# Editing a minibinder against a bacterial zinc- or iron-chelating domain-containing protein

Target sequence: MEGYRETDMCVRCGGKCCQLQPGHCLPSEFGSEEAVMDALNSGRYGVILLLDSDIRARVLRPHYKKRDQRVGCIFHQANGCELPWEDRPYGCRMLRPRERDGEHCKPEGISISEAARMWERSGYLPPMPYLGFE

Starting minibinder, 85 residues: NEVEDALTFLLQLFRKLKSGPSVRIDVLGDGETFALIIDRTKGTITAIDGKGESLTAPIKDVKEPFKDHEAIRAVARFVRERFRR

Structure prediction before any mutation:
């Protein structure tokens, strides 16, 4: 499975990556509309709607830690992520661990915008709403 | 327009989800962000702007939230006033 395993630095860190934002998921992590709806019904996953000049697409990722904030991940424990590595979102697995204190972990792989385009092609979400007719 | 699309998607998602006390979406747009939440237990819809300020409106009939035009307009107005200034 693609991604980076935890290092000794990650163990000492206690979840610095979880302090920022939850990583994005890919549609293949769920495999079906039913699996996606189950994840959303669990209350542990949410949807980000990207409405940029170049993009109109949605992406799943774990819910934020608190309802009124956009910081942290619902799976964050005091000493790291509660999910087994193989169950973590793509964006979390593709976060390259820093090598030294004072550095930042480096996101790699498919961007959130590219993932959102994959989500729209998957058909796992309800049709994107619009008010007009072409 | 982005506000109307986000509200429509929120309502579609709310209808498809059968459990959980609330449904939340986060919208990331050019120069502005906001969140929309329907609380099934309290029967409310909430908008939260990029600075964390919020408006909560009651939903008269949580079985048919899209018919509560007053609640939807209040939330939409709140976001529009903060989104495109």

The site centred on the target strand from Val47 to Leu51, which paired with the binder's first strand. The binder's first helix lay against target Pro126 and Pro129, and its sheet met the target loop carrying Arg67 and Arg70. All structures and binding effects described here were computed, not measured.

## The first strand and the loop before it

Given Arg24→Lys/Ile25→Met/Ile37→Val, binding was expected to be far weaker than at the start. Binder Arg24 had touched target His63 and hydrogen-bonded to the Arg67 backbone, Ile37 had rested on target Arg67, and Ile25 had grazed target Val47. The variant could not be placed reliably on the target, so its contacts offered no explanation.

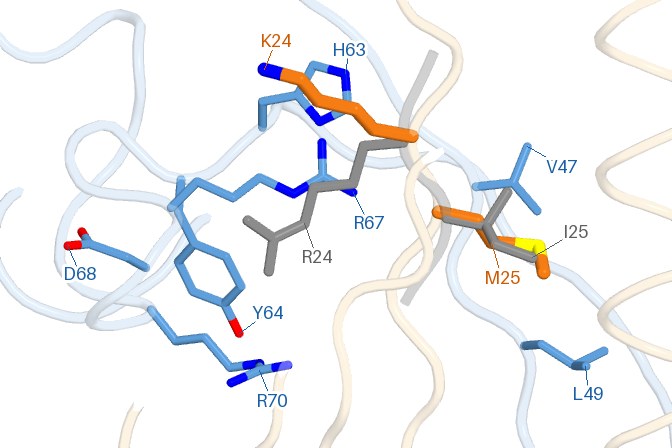
Arg24→Lys/Ile25→Met near target Val47, His63 and Arg67, with old side chains gray, new ones orange and target residues blue. These views use one predicted model apiece and draw its polar contacts as dashes; some don't hold up in repeat predictions, and the text doesn't count them.

The predicted change for Gly20→Arg was an increase in binding, making this the best design so far. Glycine had only brushed target Asn41, whereas arginine lay against Asn41 and Gly43. That packing perhaps outweighed the like charge of nearby target Arg67 and the loss of binder Lys16's salt bridge to target Glu33.

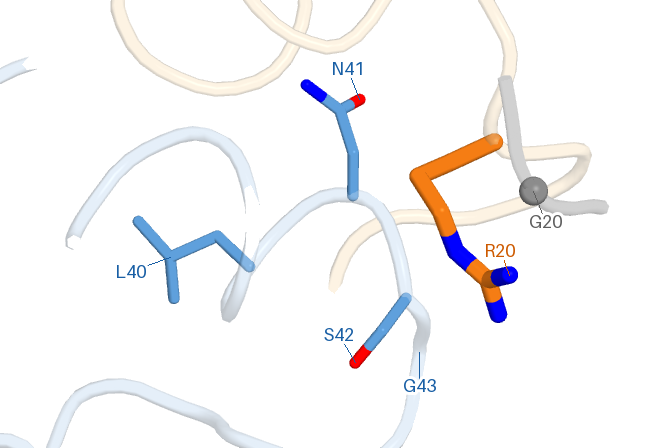
Gly20→Arg beside target Asn41 and Gly43.

In the Asp26→Asn/Val27→Ala variant, the binder's modelled hold was weaker, and the edits were dropped. Asn26 preserved the strand pairing and touched target Tyr64, but lacked the salt bridge to Arg70. Ala27 still met target Leu49 and Leu51, although its smaller side chain may have covered them poorly. Neither edit was tested alone.

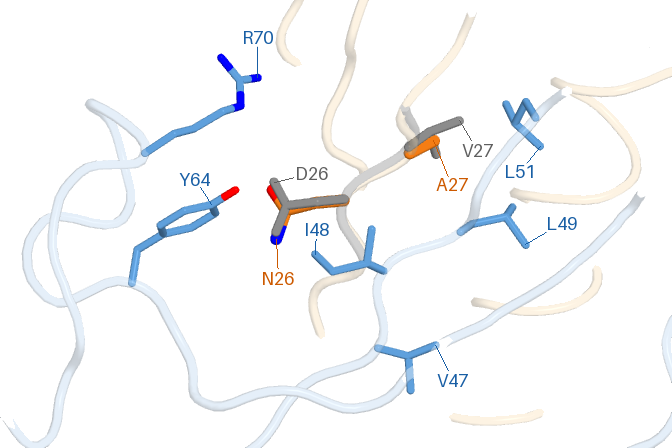
Asp26→Asn/Val27→Ala with target Leu49, Leu51, Tyr64 and Arg70.

## The proline-rich loop and the strand edge

Phe9→Tyr/Ala76→Met was, in a word, better for predicted binding, and both edits were carried forward. Tyr9 kept contact with target Val47 and Arg58, exchanged Pro129 for Pro126 through Met128, and hydrogen-bonded to the Pro126 backbone. Binder Met76 made no lasting target contact, so tyrosine, an aromatic ring with an added hydroxyl, was the likelier contributor, though unproven.

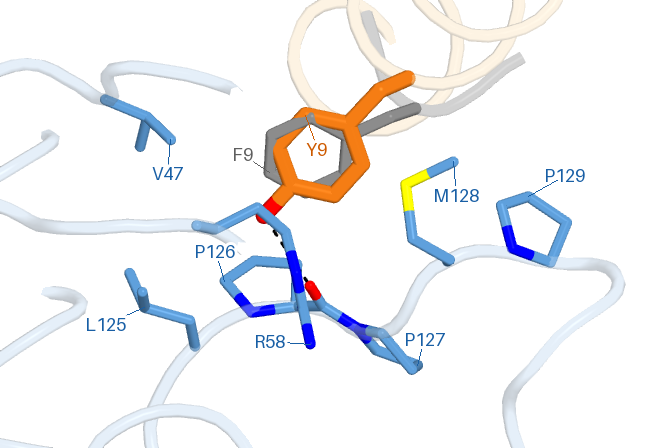
Phe9→Tyr among target Val47, Arg58 and Pro126 through Pro129.

Thr8→Ser/Leu28→Ile/Gly29→Ile seemed to enhance computed affinity, and all three joined the best design so far. Ser8 and Ile28 kept their predecessors' contacts. Ile29 packed against target Leu51, which glycine had scarcely reached, and binder Glu2 gained contacts with target Asp52 and Ser53. Extra hydrophobic burial and isoleucine's preference for strands may both have helped.

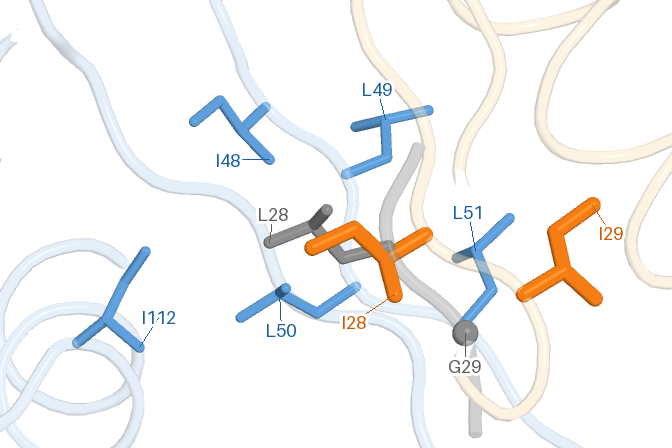
Leu28→Ile/Gly29→Ile along target Ile48 through Leu51.

## The loops flanking the target strand

Given Arg24→Leu/Ile72→Leu, expected binding was about the same, and the edits were not kept. Leu24 touched target His63 and Arg67 but gave up arginine's hydrogen bonds to the Arg67 and Gln69 backbones. Removing a positive charge near target Arg61 may have compensated. Binder position 72 had no consistent target contact.

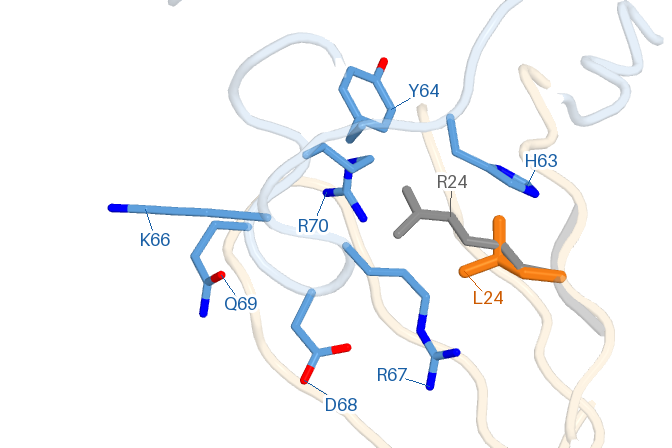
Arg24→Leu beside target His63, Arg67 and Gln69.

For Asp5→Tyr/Tyr9→Met/Ser19→His, the predicted change was negligible, leaving the best design so far in place. Met9 lost the hydrogen bond to target Pro126, and His19 found no steady partner. Tyr5 gave up a salt bridge to target Arg56 but spread across Leu49, Leu51, Met128 and Pro129, possibly balancing lost polar bonds with new packing.

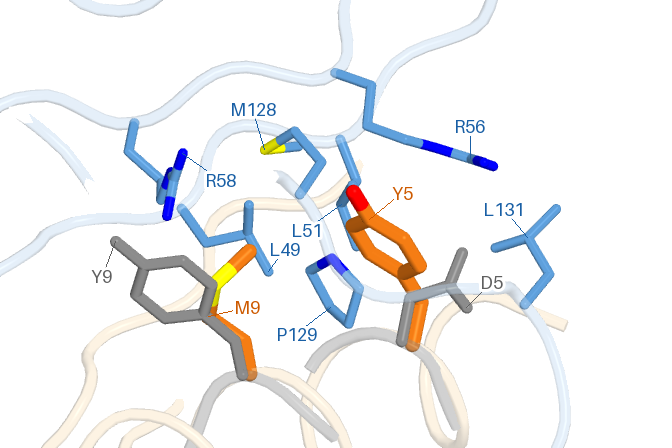
Asp5→Tyr/Tyr9→Met with target Leu49, Leu51, Arg56 and Met128.

In the Ile28→Val/Gly50→Glu variant, the modelled hold was essentially unchanged, and neither edit was retained. Valine, also branched and hydrophobic, preserved the strand pairing and the packing against target Ile48 and Leu50. Glu50 kept a backbone hydrogen bond to target Arg70 and added packing there, without evident benefit.

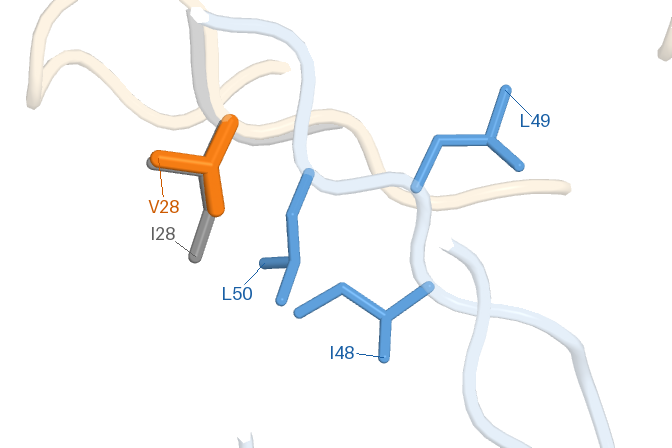
Ile28→Val beside target Ile48, Leu49 and Leu50.

## The first helix and its following loop

Summed up briefly, Gln12→Trp/Leu17→His/Gly50→Gln was far worse for predicted binding, and it was discarded. Trp12 moved from target Pro126 to Pro129, losing glutamine's hydrogen bond to the Pro127 backbone. His17 lost leucine's contacts with target Leu40 and Asn41, and Gln50 lost the bond to target Arg70. Binder Tyr9's hydrogen bond also vanished, suggesting that the helix had shifted.

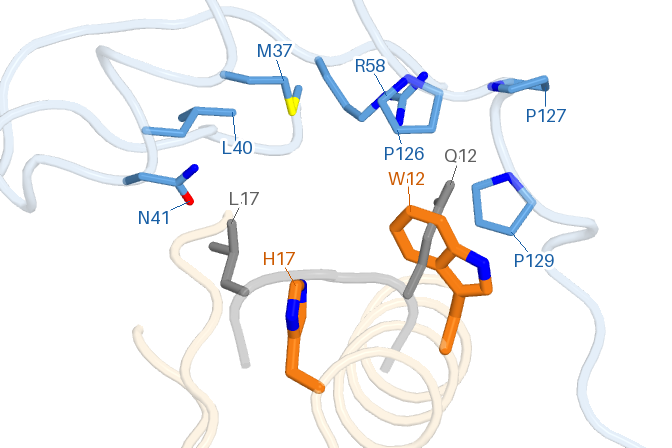
Gln12→Trp/Leu17→His with target Leu40, Asn41, Pro127 and Pro129.

Lys16→Met/Thr33→Gln seemed to leave computed affinity intact and was not adopted. Methionine lay against target Met37 and Pro126 just as lysine had, suggesting that this patch used the hydrocarbon chain more than the charge. Gln33 lost threonine's hydrogen bond to target Arg70.

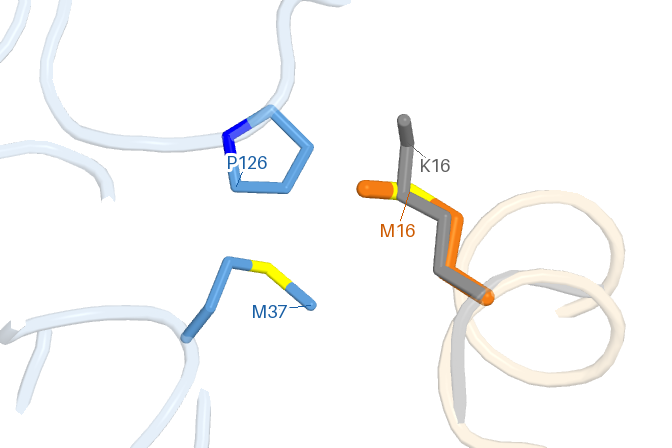
Lys16→Met with target Met37 and Pro126.

## Charges around the paired strands

Given Asp26→Met/Asp30→Arg, binding was expected to stay about level, so the best design so far stood. Met26 traded a salt bridge, by now with target Arg61, for packing against Tyr64 and Arg70. Arg30 removed a like-charge pairing with target Asp52. Both positions kept their backbone hydrogen bonds, which may explain their tolerance.

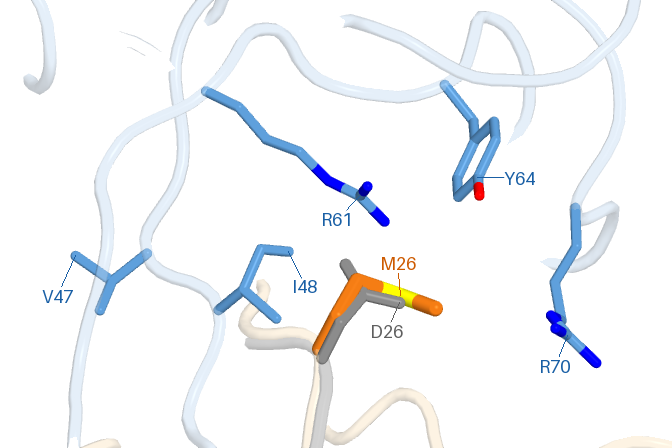
Asp26→Met among target Ile48, Arg61, Tyr64 and Arg70.

The computed effect of Asp5→Glu on binding was close to none, and aspartate stayed. The longer acid preserved the salt bridge to target Arg56. Elsewhere, binder Glu4 gained a contact while binder Glu2 and Ile29 lost some.

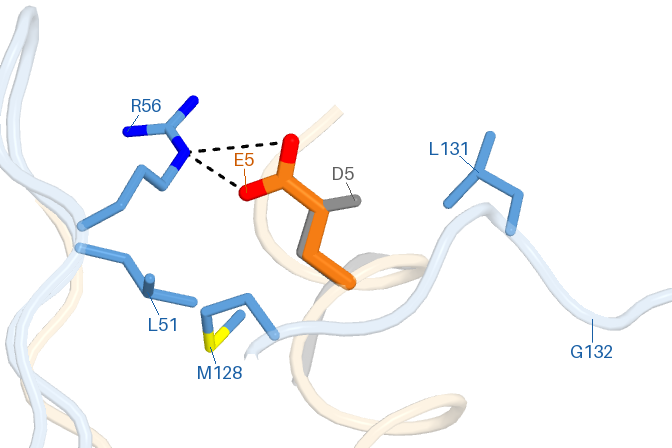
Asp5→Glu near target Leu51 and Arg56.

With Asp30→Arg alone, the binder's predicted hold was much the same, and the edit was set aside. Backbone pairing with target Leu51 persisted. Reversing the charge beside target Asp52 produced no salt bridge, and binder Glu2, Asp26 and Ile28 each lost some packing.

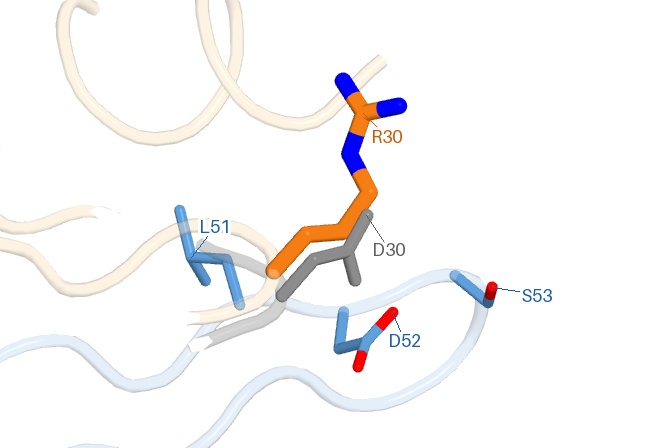
Asp30→Arg beside target Leu51, Asp52 and Ser53.

## The helix face and the target's Arg67 loop

Ser8→Trp/Leu13→Phe/Arg24→His was, in a word, worse for modelled binding, and it was dropped. Trp8 and Phe13 reached target Phe133 and Leu40, respectively, but His24 lost arginine's hydrogen bonds to the loop, and binder Ile37 and Asp39 lost their interactions with target Arg67. Since the Leu24 variant had tolerated similar losses, crowding by the new rings may have contributed.

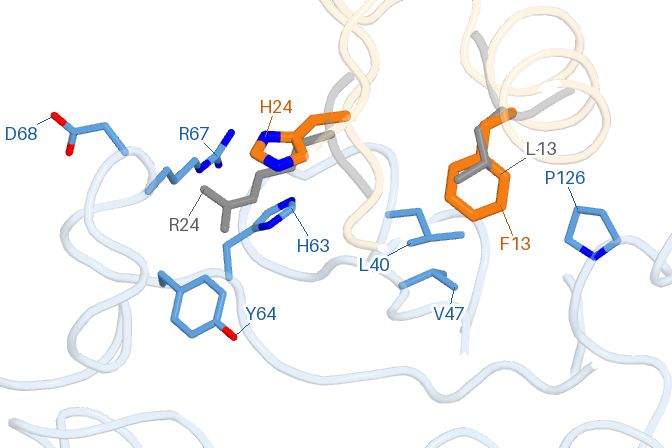
Leu13→Phe/Arg24→His with target Leu40, Val47, Arg67 and Pro126.

Gln12→Glu/Lys16→Ile/Asp26→Ser appeared to leave predicted affinity about where it was and was not carried forward. Glu12 lost the hydrogen bond to target Pro127 and moved to Pro129, while Ile16 still covered target Met37 and Pro126. Ser26 kept the strand pairing without bridging to target Arg61, again suggesting that this salt bridge was dispensable.

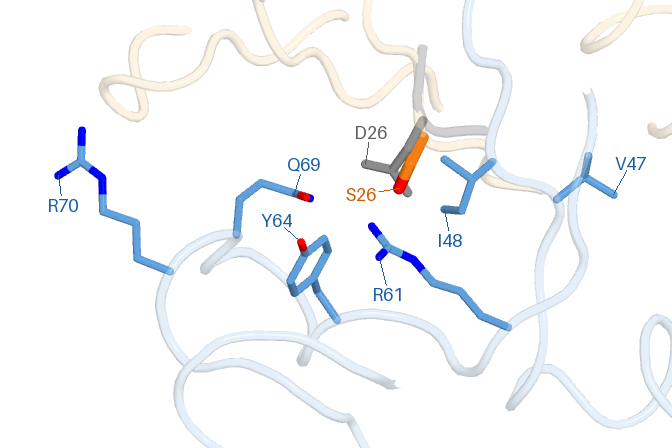
Asp26→Ser near target Val47, Ile48 and Arg61.

Given Ile37→Asp, expected binding was practically unaltered, and isoleucine stayed. Packing against target Arg67 became a salt bridge with it. Arginine offers both a hydrocarbon stem and a charged tip, which may be why either partner served.

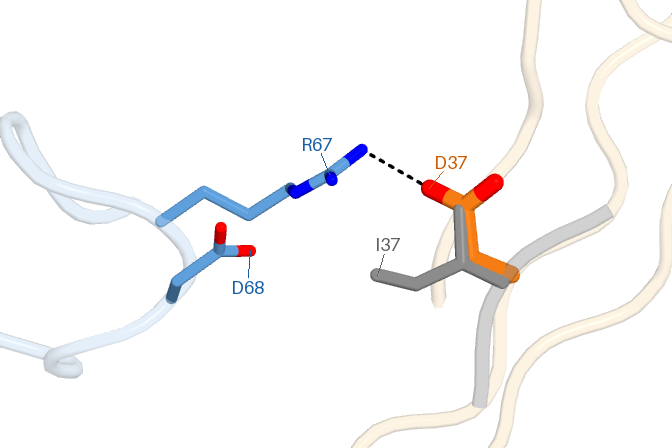
Ile37→Asp beside target Arg67 and Asp68.

## The whole interface

The best design overall carried Thr8→Ser/Phe9→Tyr/Gly20→Arg/Leu28→Ile/Gly29→Ile/Ala76→Met. It was predicted to bind far better than the start, with a confidently modelled interface.

Final sequence: NEVEDALSYLLQLFRKLKSRPSVRIDVIIDGETFALIIDRTKGTITAIDGKGESLTAPIKDVKEPFKDHEAIRAVMRFVRERFRR

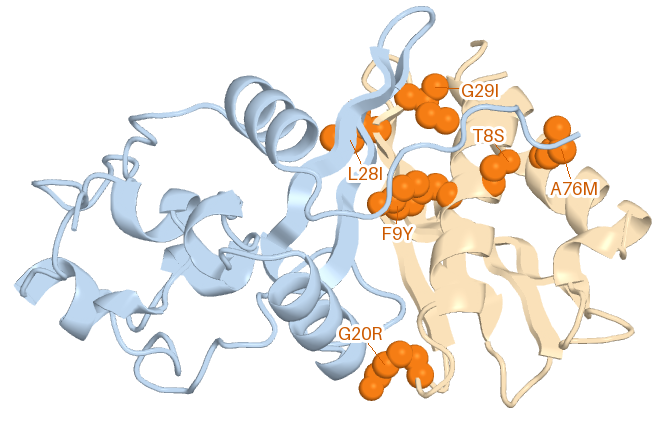
The final complex, with the target pale blue, the binder pale orange and side chains that differ from the start as orange spheres.

The predictions favored a binder strand paired through positions 26, 28 and 30 with target Val47, Leu49 and Leu51, carrying branched hydrophobic side chains at 27 through 29. Along the binder's first helix and following loop, they favored Tyr9 against the target's prolines, leucines at 13 and 17, a side chain with hydrocarbon bulk at 16, and Arg20, the only gain isolated by a single edit. Binder Arg24, Ile37 and Asp39 engaged the target's Arg67 loop, although leucine at 24 and aspartate at 37 were tolerated.

Changing charges at binder positions 16, 26, 30 and 37 brought no predicted gain. The predictions disfavored the combinations that shrank Val27, put larger rings at 8 and 13 or at 12 and 17, or altered 24, 25 and 37 together, though no single edit within them could be blamed.